The starting design, a 63-residue minibinder, was modelled with its fourth strand lying across the target, a thioredoxin-like fold domain-containing protein from Pseudomonadota. All structures and binding outcomes described here were predicted by computation, and none was measured.

Target sequence: MNRRTFVVAGLLVGSMRLPAQAASALEVIYIGGSDCQPCKAWKNKYKAQWLASAEYRQVTWIEVEPPKLKEAYQERFWPGDLKPILDQLPRKSGTPRFLVVLDGKVVANELGVSHWTRIVEVLRKQLA

Starting design: LRFRFRGRRYRAYPDEDEDNVFYFYDEDADSVFYIEADEAARRRILRGDRRAARRALRRYRRQ

Binder residues A29, D30 and V32 paired their backbone with target S114, V113 and T95. Among the side chains, V32 lay against target P38 and L69, Y23 against target L69, and Y25 against target P38. The binder's D17 and E18 formed salt bridges with target K68 and K70, respectively, and its C-terminal end met target R91 and S93. Below, target residues are marked as such, and all others belong to the binder. Each mutant was made from and compared with the running best, initially the starting design.

D15N+D30E was predicted to be neutral. The longer E30 kept its hold on target V113 and added a salt bridge to target K45 and a hydrogen bond to target S114, while N15 remained peripheral. F33 lost contact with target S93, which may have offset these additions. Neither mutation was kept.

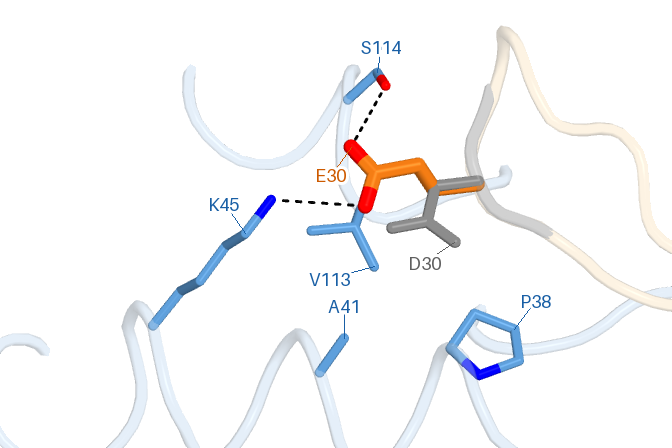
D30E near target K45, V113 and S114, with the old side chain in gray, the new one in orange and target residues in blue. These views use one predicted model apiece and draw its polar contacts as dashes; some don't hold up in repeat predictions, and the text doesn't count them.

F33H+Y34L was predicted to impair binding. H33 lay against target L111 instead of S93, and L34 stayed on target K70 while gaining a backbone hydrogen bond to target S93. Replacing two large aromatic side chains with smaller ones may have left this surface less well covered, and the mutant was set aside.

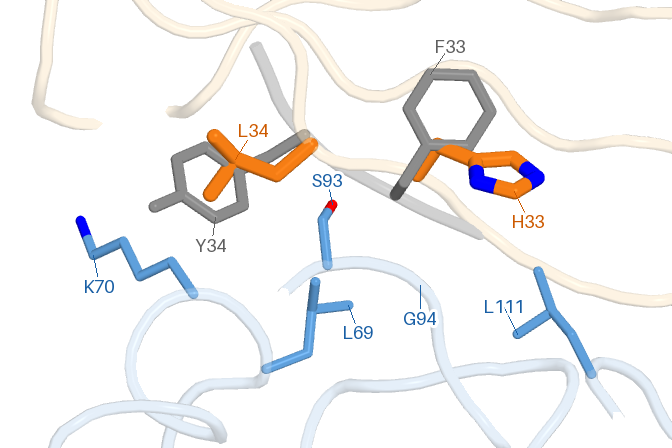
F33H and Y34L with target L69, K70, S93 and L111.

For E18D+A29P, the predicted effect was neutral. D18 preserved the salt bridge to target K70, and P29 kept the backbone pairing while its ring met target G112 and H115. The hydrogen bond from the D28 backbone to target S114 disappeared. The starting design remained the running best.

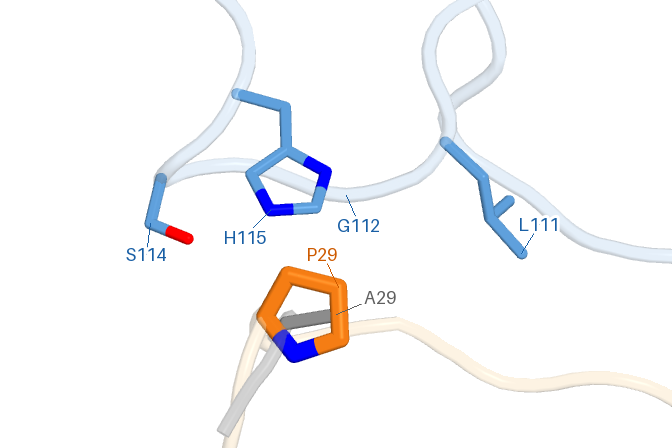
A29P beside target G112, S114 and H115.

E18D+Y34F was predicted to improve binding. F34 retained the contact with target K70 and added both packing and a backbone hydrogen bond at target S93, whereas D18 now only grazed target K70. Since E18D had also appeared in a neutral mutant, the likelier contributor was Y34F, whose ring may have settled more closely without its hydroxyl. Both mutations entered the running best.

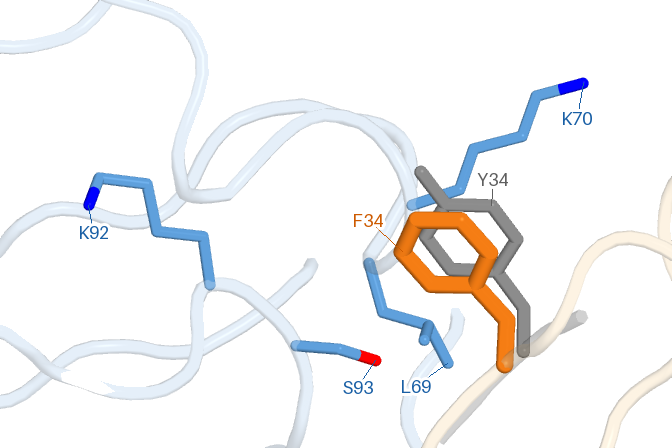
Y34F among target L69, K70, K92 and S93.

S31I+Q63G was predicted to be deleterious. I31 extended its contact from target L111 to G112, and G63 kept the backbone hydrogen bond to target R91. However, D28 and A29 lost their hydrogen bonds to target S114. The branched isoleucine may have displaced this neighbouring loop, a cost that added salt bridges to target K68 and K70 apparently did not repay.

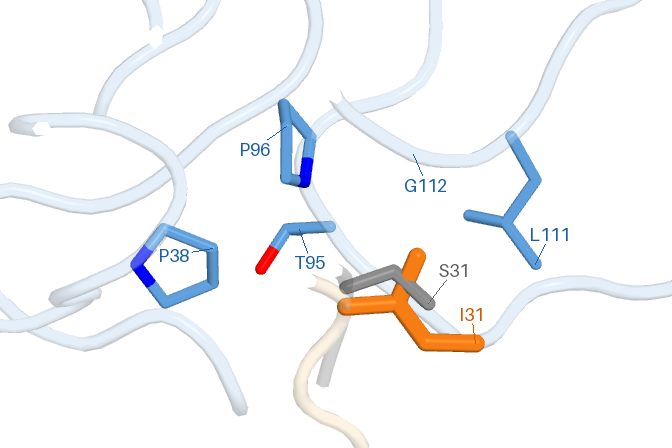
S31I next to target T95, P96, L111 and G112.

V32W+F33S was predicted to impair binding severely, and the complex could not be modelled reliably. V32 had sat between target P38 and L69, where tryptophan was plausibly too bulky, and serine removed the ring that had rested on target S93. The two effects could not be separated.

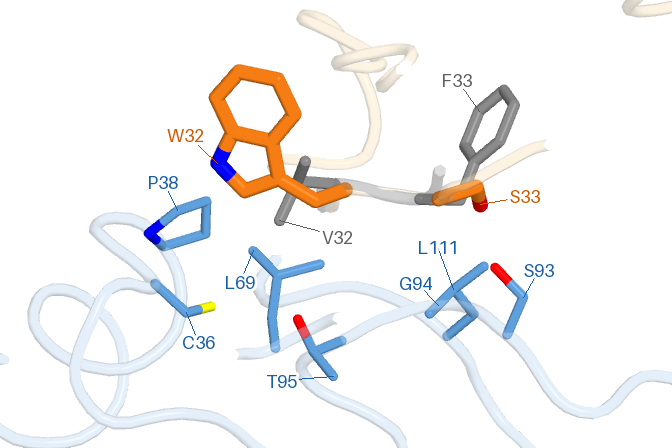
V32W and F33S with target P38, L69, S93 and T95.

A29F+F33L was predicted to leave binding essentially unchanged. F29 preserved the backbone bonds and laid its ring against target L111 and H115, while L33 only brushed target S93, G94 and L111. Packing gained at one position may have balanced packing lost at the other, and the running best stood.

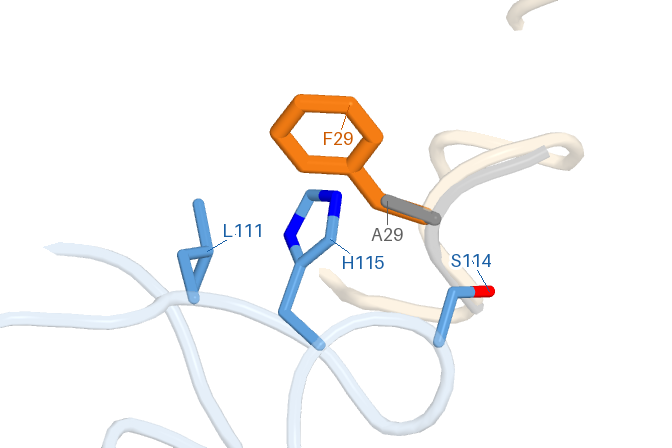
A29F beside target L111, S114 and H115.

A29N+V32T+Y60F was predicted to be strongly deleterious. The contacts did little to explain this: N29 bonded to the backbone of target L111, T32 kept the partners of valine, and F60 lay against target R91 and S93, although D28 lost its bond to target S114. One possible cost was placing the threonine hydroxyl between nonpolar target P38 and L69.

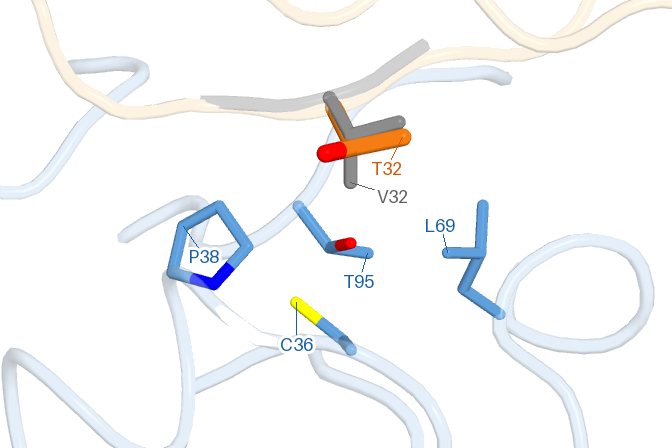
V32T with target C36, P38, L69 and T95.

With D17E+V32K, binding was predicted to be impaired. E17 maintained the salt bridge to target K68, and K32 still contacted target P38 and L69 and paired with target T95. As the partners were unchanged, the penalty may have come from bringing a charge into a nonpolar site.

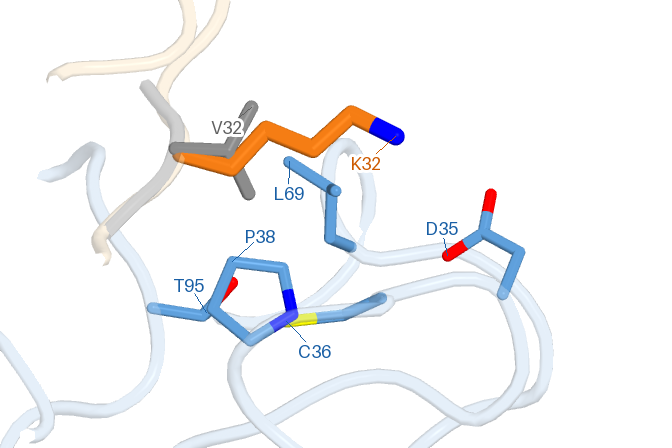
V32K with target D35, P38, L69 and T95.

The prediction for F34E+Q63Y was neutral. E34 stayed against target K70 but gave up its contacts with target S93, and Y63 lost the backbone hydrogen bond to target R91. An acid beside the target lysine may have compensated for the missing ring, though no salt bridge was seen between them. Neither mutation was retained.

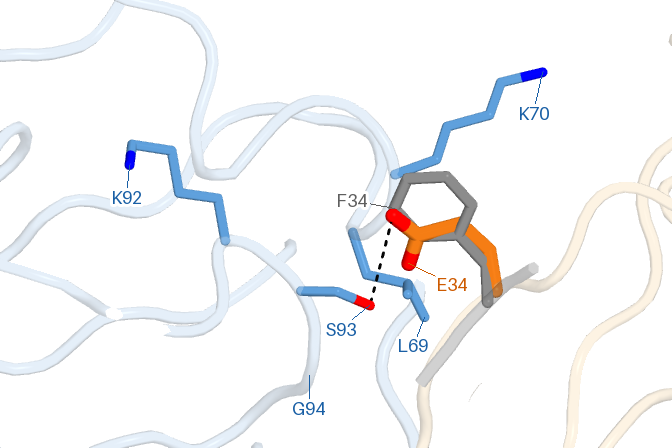
F34E near target L69, K70 and S93.

Y60L+Q63G was predicted to impair binding markedly. Both positions lost their backbone hydrogen bonds to target R91, with L60 resting on target S93 instead. The binder's C-terminal end had probably loosened from this target loop, despite new contacts elsewhere with target K70 and G94.

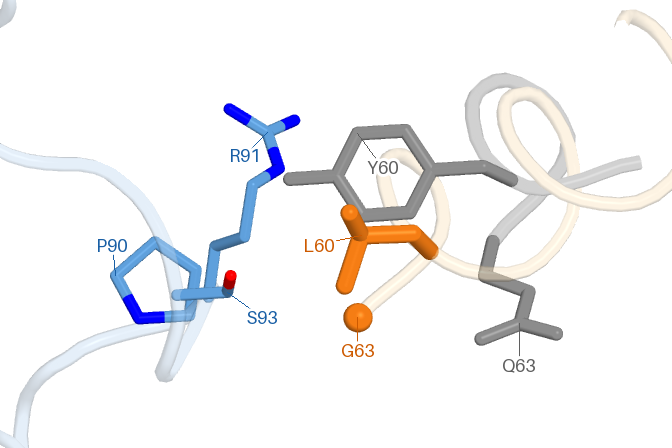
Y60L and Q63G with target P90, R91 and S93.

D15W+D18W+V32K was predicted to be highly deleterious, and no dependable binding geometry emerged. The tryptophans replaced two acids near target K70, of which D15 had formed a salt bridge with it. Losing that charge complementarity may have compounded the effect of a lysine between target P38 and L69.

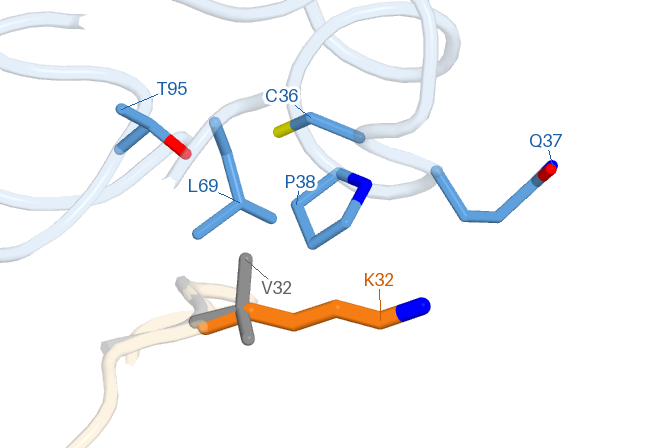
V32K with target Q37, P38, L69 and T95.

For D17N+S31P+Q63E, a large impairment of binding was predicted, with the binder's placement left uncertain. D17N removed the charge that had paired with target K68, and Q63E altered a residue bonded to target R91. Proline at position 31, formerly a contact for target L111, may have distorted the strand that paired with the target backbone.

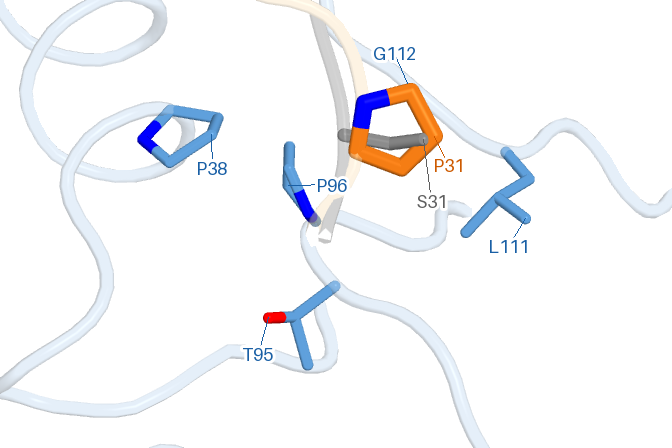
S31P near target T95, P96, L111 and G112.

A12F+V32A was predicted to be deleterious. Position 12 stayed clear of the target before and after. A32 kept target P38 and T95 but no longer reached target L69, and F34 lost its contacts with target S93. Alanine was probably too small to fill the site.

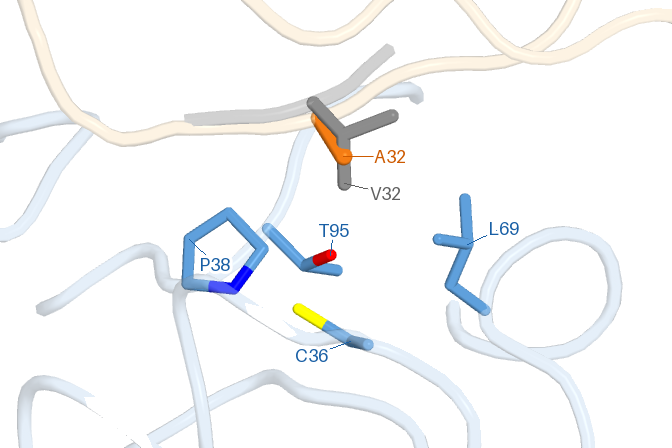
V32A with target C36, P38, L69 and T95.

Y23W+V32L+Y60S was predicted to impair binding greatly. W23 extended from target L69 to K70, but L32 lost target L69, and S60 gave up the bond to target R91 without finding another partner. Leucine may have had the wrong shape despite being nonpolar, although the loss at position 60 could equally have been responsible.

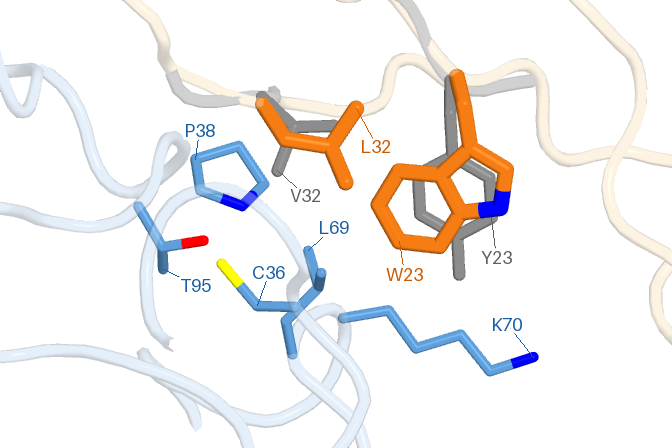
Y23W and V32L with target P38, L69, K70 and T95.

D28K+R61L was predicted to be beneficial. K28 and L61 kept their hydrogen bonds to target S114 and R91, respectively, both made through the backbone, and Y60 gained contact with target S93. These small changes did not clearly account for the result, but removing an arginine near target R91 may have eased repulsion. The mutant became the running best.

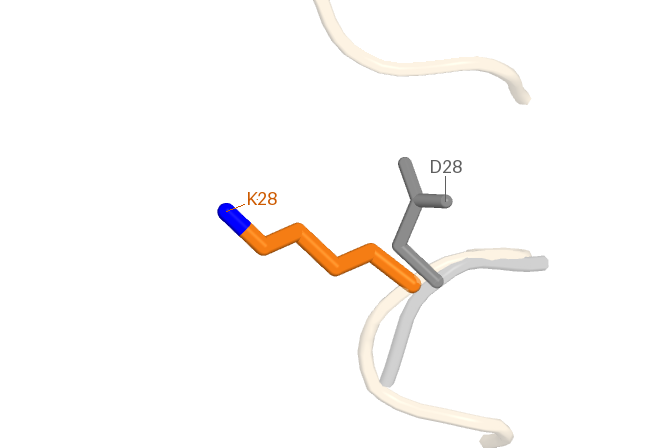
D28K, with no target residue close enough to be drawn.

F33Y+A37L+Y60L was predicted to improve binding. Y33 spread from target S93 onto G94 and L111, while L37, like the alanine before it, made no lasting target contact. L60 left target S93 but held on to target R91, unlike in Y60L+Q63G, suggesting that the effect of this leucine depended on its neighbours. F34 also gained target L69 and Y73, and D18 formed a salt bridge with target K70. Broader aromatic coverage plausibly helped, though no mutation was tested alone. All three were carried forward.

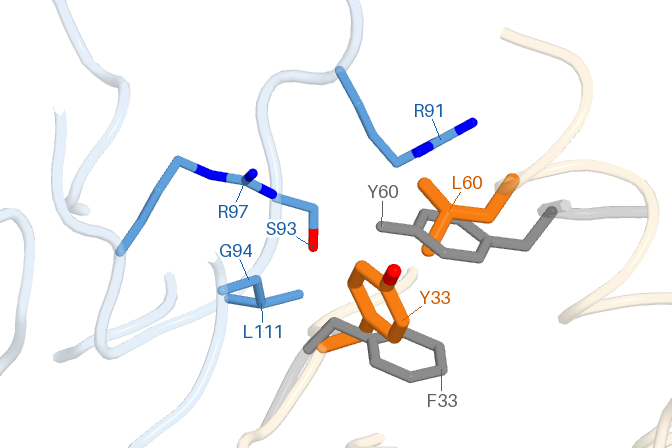
F33Y and Y60L with target R91, S93, G94 and L111.

This mutant was the best overall, combining E18D, D28K, F33Y, Y34F, A37L, Y60L and R61L. Its interface was modelled with confidence, and it was predicted to bind far better than the starting design.

Final design: LRFRFRGRRYRAYPDEDDDNVFYFYDEKADSVYFIELDEAARRRILRGDRRAARRALRRLLRQ

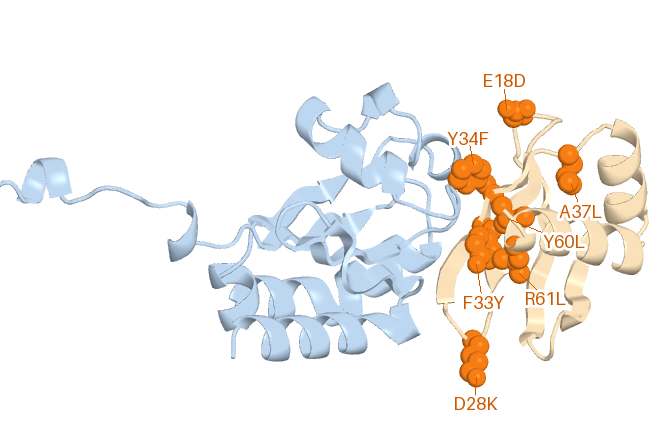
The final complex, with the target in pale blue, the binder in pale orange and side chains that differ from the start as orange spheres.

Taken together, the predictions favored a binder whose backbone at positions 29, 30 and 32 paired with target S114, V113 and T95, with a compact, nonpolar valine at 32 bridging target P38 and L69. Aromatic rings at 23 and 25 flanked that site. The preferred combination placed tyrosine at 33 over target S93, G94 and L111, and phenylalanine at 34 against target L69, K70, Y73 and S93, although glutamate was tolerated there. Acidic loop residues suited target K68 and K70, and leucines at 60 and 61 served when their backbone stayed bonded to target R91. Position 29 accepted proline or phenylalanine without net gain.

The predictions disfavored every mutant that replaced V32, whether with a larger, smaller, polar or charged residue, though each carried other mutations too. With the same caveat, they argued against isoleucine or proline in place of the small serine at 31, histidine or serine at 33, glycine at 63, and changes that detached position 60 from target R91.